Biochemist: The target is the CRISPR-associated endoribonuclease Cas2 from unclassified Bacteroidota, with this sequence: MNNVIIVTYDISNNKTRTHFSKFLEKYGVRVQFSVYEIQNSKRILDIVQNAIQAKFKKRFESGDSVYLFKANHNDTIRYGSAALIDKDLIIL

The starting nanobody, numbered sequentially along its chain, is: EVKLVESGGGLVQPGGSLRLSCAASGSVSIFDEMGWYRQTPGKQRDLVADIFDDGDPNYGDSVKGRFTISRDNTKNTVYLQMNSLKPEDTAVYYCYGDDDVVELYWGQGTQVTVSS

Backbone model:
């Protein structure tokens, strides 16, 4: 199954948010502002969760949050610029 | 093999200053994060300060304004300037580094004693 992890976050501090996004870029692709898709592999998921616990959580402000959702890549419905990564879409 | 070596600990009077250094030796890439924890006997390690490879620092509340963390990426070394030291700062100070391999590396610790 092509299950993926969707990481979404709301982090107020600009520097903390920038560091977190740069970290996620090592392990996945940005699909929207503050939304990343990473592989659902135990190794990668452990890396991401450990980094959140050890490096990023200590810098969060009140109201900051991170969610990790399981999603099926093939079941994802895409509109707008999300559909532009689909090779079947032709723009003239 | 990676080793972290702390230096600069010692005995100092209240209000004094010390500068800790921690150098990584061995074959390492630049650590994403380096920093300092401290521990008194029987307690968990407390965060003192940490710093990302771009120089972005973070401080524990009890040291903010008194301690300054910095790093030199060309030497893979982190520094902790400790000013206005208090008896409550007495602890073993541990250097740590976090690289892209998900491993935390710890030094052996250096004793800092602030005694009137």
């Amino acid at each position: 199954m092509n299950n993926v992890i969707i990481v979404t976050y709301d982090i107020s501090n600009n520097k903390t948010r920038t560091h977190f996004s740069k970290f996620l870029e090592k392990y996945g692709v940005r699909v929207q502002f503050s939304v990343y898709e990473i592989q659902n592999s135990k190794r990668i998921l452990d890396i991401v969760q450990n980094a959140i616990q050890a490096k990023f959580k200590k810098r969060f402000e009140s109201g900051d949050s991170v969610y990790l959702f399981k999603a099926n890549h093939n079941d994802t419905i895409r509109y707008g610029s999300a559909a532009l990564i689909d090779k079947d879409l032709i723009i003239l | 093999e990676v080793k972290l070596v702390e230096s600069g600990g010692g005995l100092v009077q209240p209000g004094g200053s010390l500068r800790l250094s921690c150098a990584a030796s061995g074959s390492v890439s630049i650590f994403d994060e380096m920093g300092w924890y401290r521990q008194t006997p029987g307690k968990q390690r407390d965060l003192v300060a940490d710093i990302f490879d771009d120089g972005d620092p973070n401080y524990g509340d009890s040291v903010k304004g008194r301690f300054t963390i910095s790093r030199d990426n060309t030497k893979n070394t982190v520094y902790l300037q400790m000013n206005s030291l208090k008896p409550e700062d007495t602890a073993v100070y541990y250097c740590y580094g976090d690289d892209d391999v998900v491993e935390l590396y710890w030094g052996q610790g250096t004793q800092v004693t602030v005694s009137s």

Structural biologist: All structures here are models, and the effects on binding are estimated from them without any experimental test.

Biochemist: What comes of changing the binder's CDR3, V to E at position 101 and V to A at position 102?

Structural biologist: V101 has no consistent partner, while V102 rests against target I47. The pair is predicted to improve binding and becomes the running best. E101 grazes target Y27 and I47, and A102 settles against target N50 and A51. Alanine may fit closer to that helix, and glutamate may suit the positively charged target, but their contributions cannot be separated.

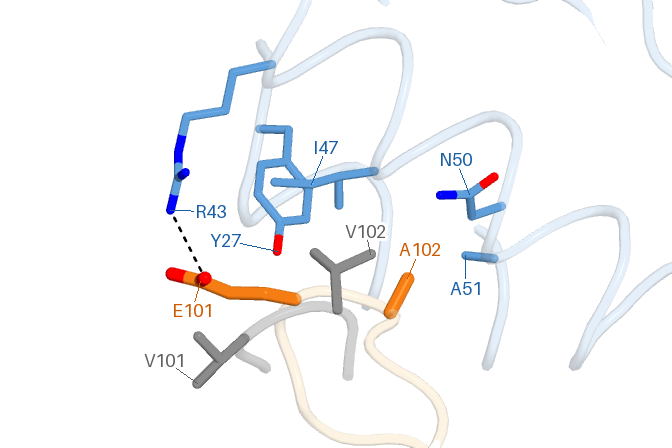
V to E at 101 and V to A at 102 near target Y27, I47, N50 and A51, with old side chains gray, new ones orange and target residues blue. Only one of the repeated predictions is pictured each time, with dashes for its possible hydrogen bonds; the text counts only contacts that most of the models share.

Biochemist: What about F to W at position 52 with D to V at position 98?

Structural biologist: F52 in CDR2 lies against target H19, K55, F56 and R59, and D98 in CDR3 against K55. This mutant is superior by the score, so both changes carry forward. W52 contacts target T16, H19, F56 and R59, while V98 covers target A54 and K55. Binder D32 also leans on K55, and binder D54 gains a hydrogen bond to H19. Together, the larger ring and the valine probably bury more nonpolar surface.

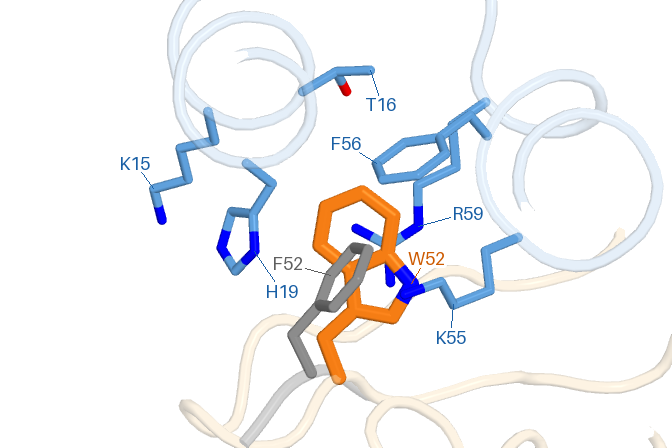
F to W at 52 among target T16, H19, K55, F56 and R59.

Biochemist: And E to D at position 33 with Y to I at position 96?

Structural biologist: E33 in CDR1 touches target K55 and forms a salt bridge with target K58, to which Y96 in CDR3 hydrogen-bonds. The result is computed to be neutral, and the running best stands. D33 keeps the bridge, but I96 only brushes K58. Binder W52 gains contact with K55 as V98 loses it, and binder D100 loses a backbone hydrogen bond to target Y27. Apparently the tyrosine's bond is dispensable.

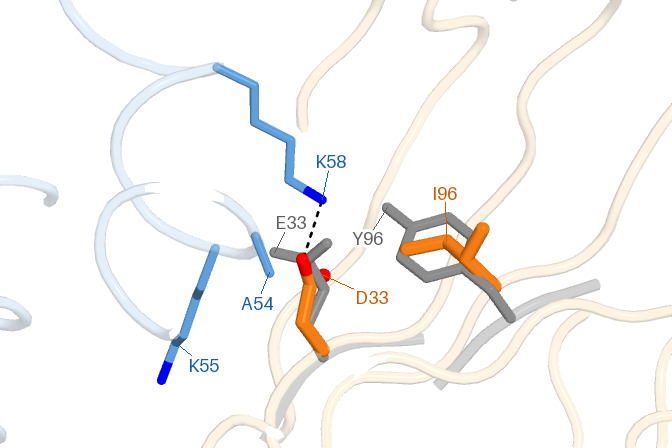
E to D at 33 and Y to I at 96 beside target A54, K55 and K58.

Biochemist: How does E to Y at position 33 fare?

Structural biologist: It replaces the same glutamate between target K55 and K58. Predicted binding is about the same, so it is not kept. Y33 and binder W52 lie against K55, and binder Y37 touches and hydrogen-bonds to K58. These gains may just offset the losses: K58's salt bridges to binder positions 33 and 50, and binder D32's packing against K55.

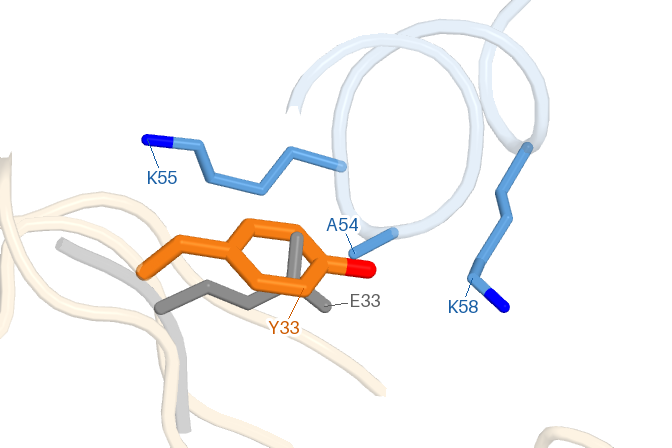
E to Y at 33 beside target A54, K55 and K58.

Biochemist: And E to L at position 33?

Structural biologist: Again the glutamate starts against target K55, paired with target K58. The change is computed to be favorable and joins the running best. L33 and binder W52 contact K55, and binder D99 gains a backbone hydrogen bond to it. Binder D32 loses its bridge to target K26, and both D32 and binder D50 lose some packing. Leucine plausibly suits the hydrocarbon stem of K55 while, unlike tyrosine, leaving D50 paired with K58.

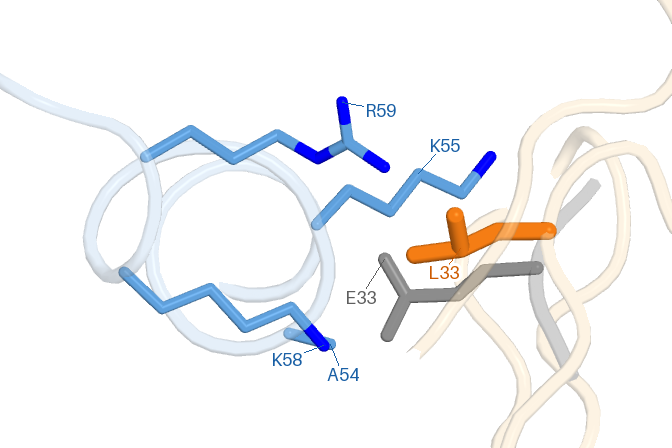
E to L at 33 near target A54, K55, K58 and R59.

Biochemist: What happens with D to L at position 32 and D to W at position 100?

Structural biologist: D32 in CDR1 forms a salt bridge with target K55. D100 in CDR3 forms one with target K26, plus a backbone hydrogen bond to target Y27. The mutant is predicted to impair binding severely and is dropped. It cannot be placed reliably on the target, so its contacts are unknown. Removing two acids that face lysines is a plausible cause.

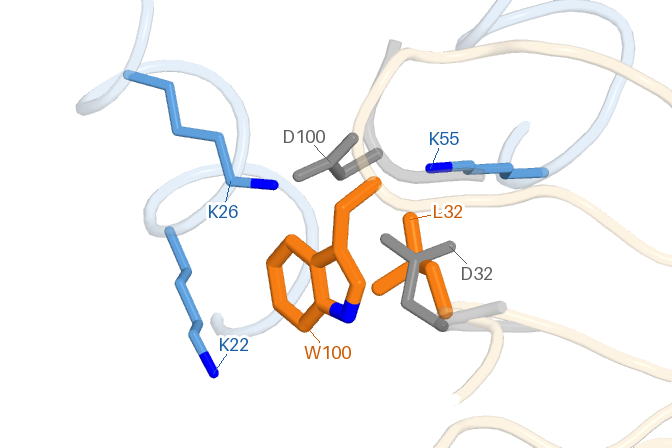
D to L at 32 and D to W at 100, laid onto the earlier design's pose near target K22, K26 and K55.

Biochemist: What of I to V at position 51 with D to Y at position 100?

Structural biologist: I51 in CDR2 only skims target R59, and D100 has those links to target K26 and Y27. The mutant is about level by the score and is not adopted. V51 still skims R59, while Y100 lightly touches target K26, Y27 and K55. The acid at 100 therefore seems replaceable.

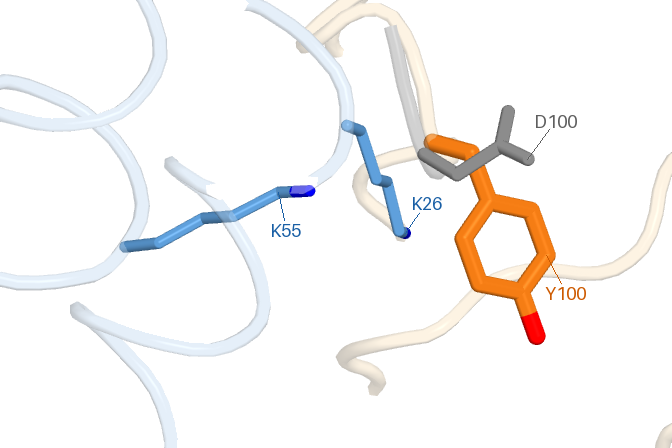
D to Y at 100 near target K26 and K55.

Biochemist: And D to E at position 32 with P to W at position 57?

Structural biologist: D32 pairs with target K55, and P57 in CDR2 grazes target R59. The combination is computed to be unfavorable and is set aside. E32 bridges to both target K26 and K55, W57 still only grazes R59, and binder D99 loses its backbone bond to K55. The longer acid or the loss of a rigid proline may disturb the loops enough to outweigh the added bridge.

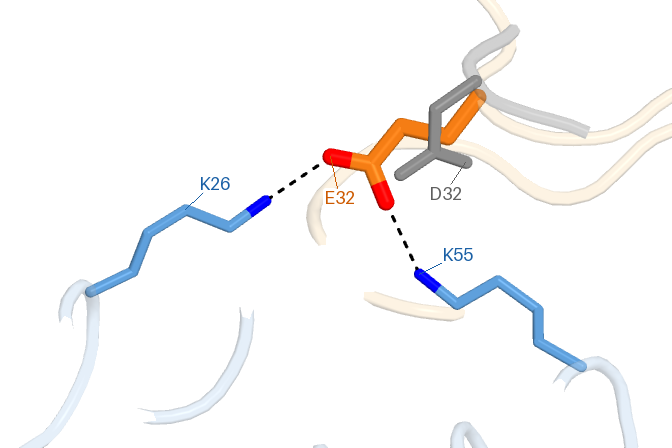
D to E at 32 near target K26 and K55.

Biochemist: How about D to Q at position 50 with E to L at position 101?

Structural biologist: D50 in CDR2 forms salt bridges with target K58 and R59, while E101 brushes target Y27, R43 and I47. This mutant is far inferior by the score and is discarded. Both new residues make only glancing contact. Binder D56 loses its backbone bond to R59 and binder Y96 its bond to K58, although binder D32 gains a bridge to target K26. I suspect the loss of D50's charge pairing, but losing E101 may contribute.

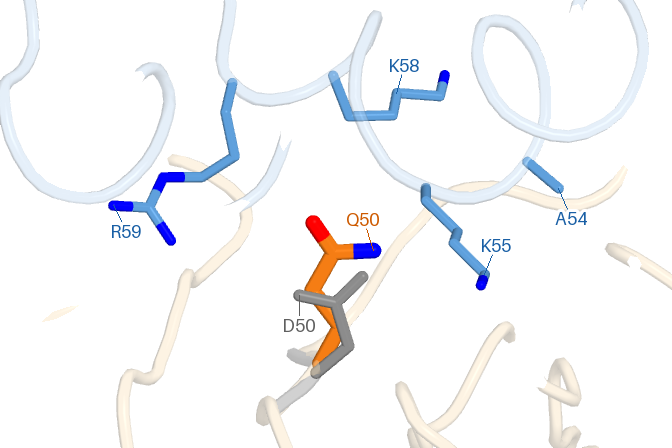
D to Q at 50 near target K55, K58 and R59.

Biochemist: What if D to Y at position 32 accompanies E to L at position 101?

Structural biologist: D32 holds target K55, and E101 sits loosely by target Y27, R43 and I47. The pair is computed to be strongly unfavorable, so both acids stay. No trustworthy bound arrangement emerges. Once more, less negative charge may mean less attraction to this basic surface.

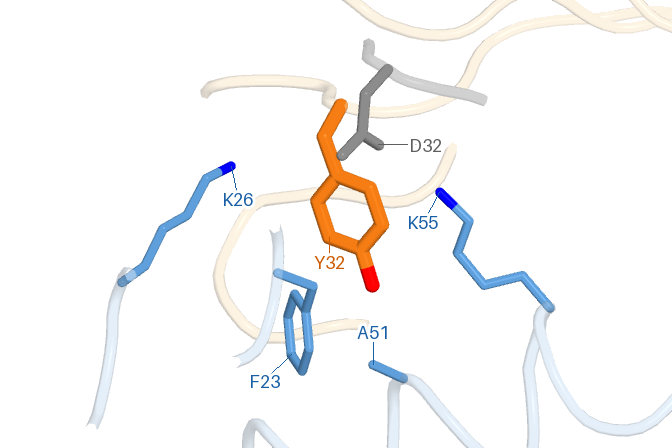
D to Y at 32 near target F23, K26, A51 and K55.

Biochemist: And L to N at position 33 with A to Y at position 102?

Structural biologist: L33 rests on target K55, and A102 on target N50 and A51. These changes are predicted to impair binding and are left behind. N33 hydrogen-bonds to the backbone of target A54, and Y102 adds contact with target F23. However, binder V98 and D99 lose their hold on K55, and binder D50 touches target K58 without its salt bridge. The polar residue or the bulky ring may shift neighbors away from more useful contacts.

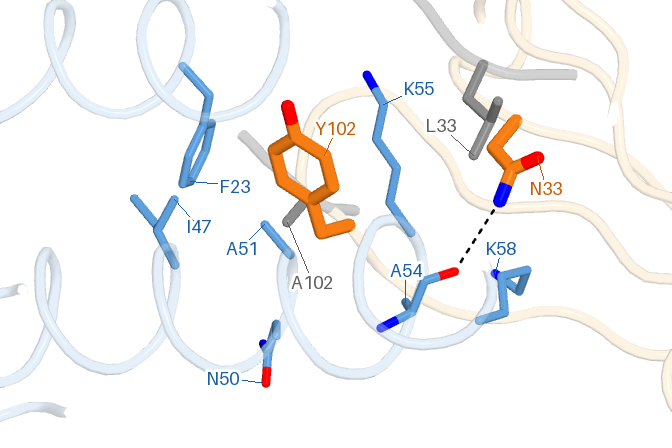
L to N at 33 and A to Y at 102 near target F23, N50, A51, A54 and K55.

Biochemist: What does D to S at position 99 do?

Structural biologist: D99 makes a backbone hydrogen bond to target K55. Predicted binding hardly moves, and the running best keeps aspartate. S99 makes the same bond, which presumably depends little on the side chain.

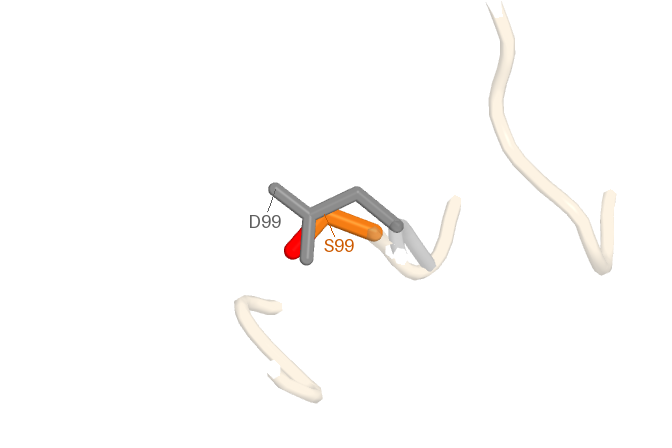
D to S at 99, with no target residue close enough to be drawn.

Biochemist: And W to S at position 52?

Structural biologist: In the running best, W52 nestles against target H19, K55 and F56. Serine is far inferior by the score and is rejected. The model finds no dependable placement for this mutant. Since the change is made alone, it suggests that the ring supplies central packing that a small polar group cannot.

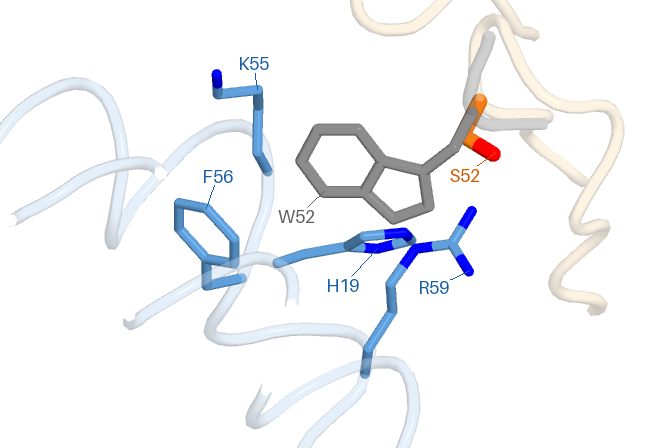
W to S at 52 among target H19, K55, F56 and R59.

Biochemist: How do D to H at position 32 and A to V at position 102 turn out?

Structural biologist: D32 bridges to target K55, and A102 meets target N50 and A51. They are predicted to impair binding greatly, and neither is kept. H32 hydrogen-bonds to target K26 in place of that bridge. V102 retains alanine's partners, but binder V98 loses target A54. The missing charge, extra bulk against the helix, or both could be responsible.

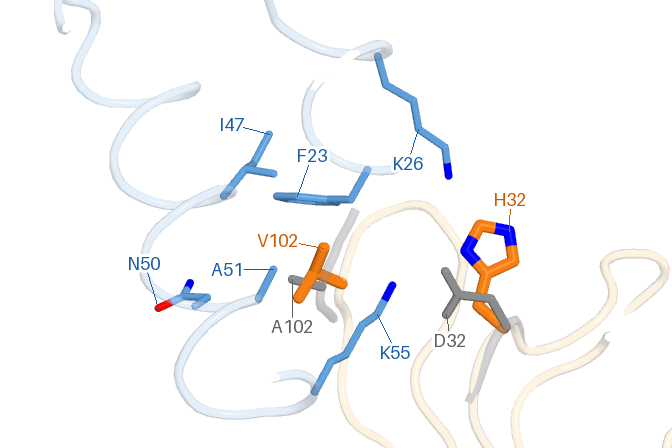
D to H at 32 and A to V at 102 near target K26, N50, A51 and K55.

Biochemist: What about D to P at position 100 with L to D at position 104?

Structural biologist: D100 engages target K26 and Y27, whereas L104 in CDR3 has no lasting target contact. This is computed to be highly unfavorable, leaving the running best in place. P100 only skims target F23, K26, Y27 and K55, and D104 finds no partner. Because the Y100 mutant tolerates losing the same bonds, contacts alone do not explain this. Either change might distort CDR3.

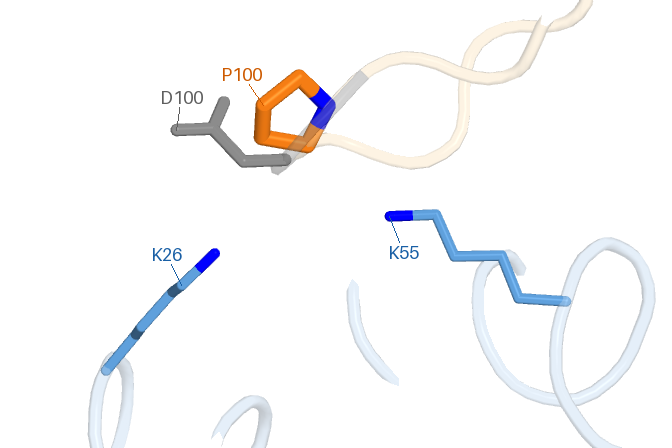
D to P at 100 near target K26 and K55.

Biochemist: And D to Y at position 32 with D to N at position 56?

Structural biologist: D32 pairs with target K55. D56 in CDR2 touches target K15, hydrogen-bonds to target H19, and holds target R59 through a salt bridge and a backbone bond. By the score, the mutant is greatly inferior and goes no further. Its position on the target is too uncertain to read contacts. Lost charge pairing is a likely reason, but Y32 also appears in another poorly rated mutant, so the share due to N56 is unclear.

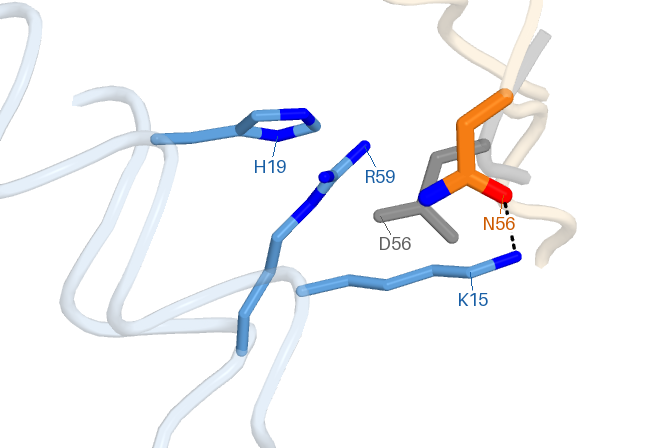
D to N at 56 near target K15, H19 and R59.

Biochemist: What follows from I to W at position 51?

Structural biologist: I51 makes only marginal contact with target R59. Tryptophan is predicted to impair binding sharply, so isoleucine stays. W51 is just as marginal, and binder L104 gains contact with target A54, neither of which explains the drop. Perhaps the large ring crowds the nanobody's own structure beneath CDR2.

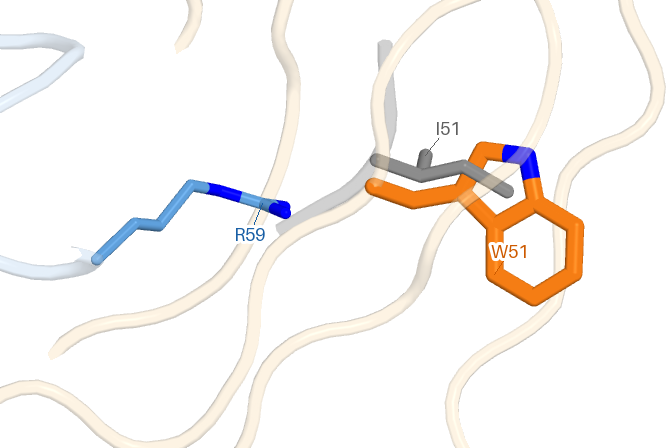
I to W at 51 near target R59.

Biochemist: And N to R at position 58?

Structural biologist: Binder N58 in CDR2 lies along target R59. The change is computed to be very unfavorable and is not retained. R58 touches target K58 and R59 and hydrogen-bonds to the backbone of K58, but brings its positive charge close to both. Binder D50 and Y96 lose their bonds to K58, while binder D32 gains a bridge to target K26. Repulsion probably outweighs the new contacts.

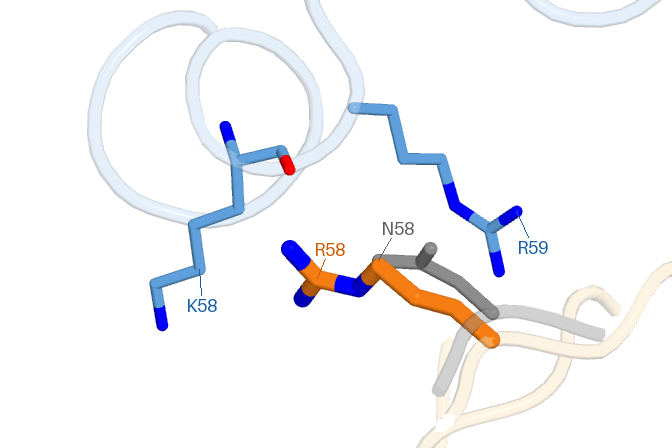
N to R at binder position 58 beside target K58 and R59.

Biochemist: How does N to Q at position 58 fare with Y to A at position 96?

Structural biologist: Binder N58 contacts target R59, and Y96 hydrogen-bonds to target K58. The computed effect is negligible, and the running best is unchanged. Q58 still lies along R59. A96 has no stable contact, but binder Y37 now bonds to K58, possibly compensating.

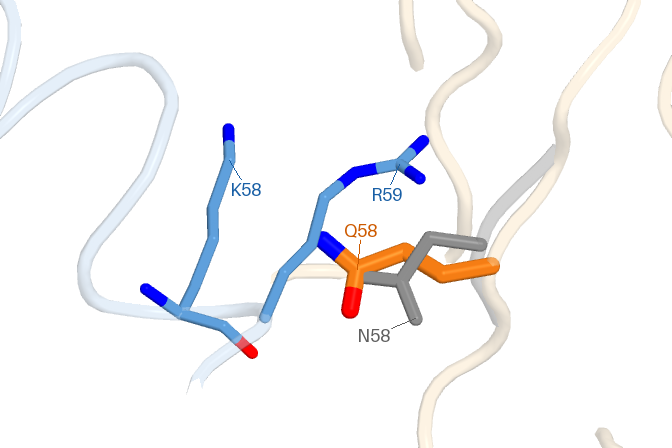
N to Q at binder position 58 beside target K58 and R59.

Biochemist: Which design is best overall?

Structural biologist: The binder carrying L33, W52, V98, E101 and A102. It is far superior to the start by the score, with a moderately confident predicted interface. Its sequence is: EVKLVESGGGLVQPGGSLRLSCAASGSVSIFDLMGWYRQTPGKQRDLVADIWDDGDPNYGDSVKGRFTISRDNTKNTVYLQMNSLKPEDTAVYYCYGVDDEAELYWGQGTQVTVSS

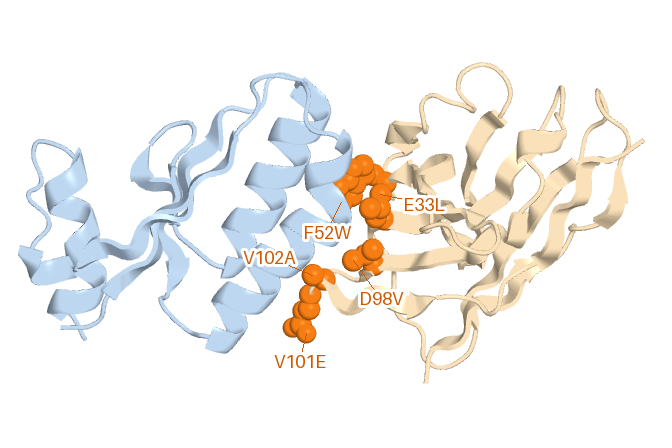
The whole final complex, with the target pale blue, the binder pale orange and side chains that differ from the start as orange spheres.

Biochemist: So what does this target want from a binder?

Structural biologist: The predictions favor nonpolar packing surrounded by acids. On the binder, that means a large aromatic at 52 against target H19, K55 and F56, and leucine at 33 along K55. They also favor valine at 98 by target A54 and K55 and a small residue at 102 by target N50 and A51, though neither is tested alone.

The favored acids are binder D32 facing target K55, D50 facing target K58 and R59, and D56 facing target H19 and R59, perhaps helped by binder E101. That evidence also comes from paired changes. Binder positions 96, 99 and 100 appear more forgiving, and 58 suits a neutral amide.

The predictions argue against shrinking binder W52 to serine, putting a positive charge at 58 or a bulky ring at 51, combining proline at 100 with aspartate at 104, and stripping away the acids at 32, 50 and 56.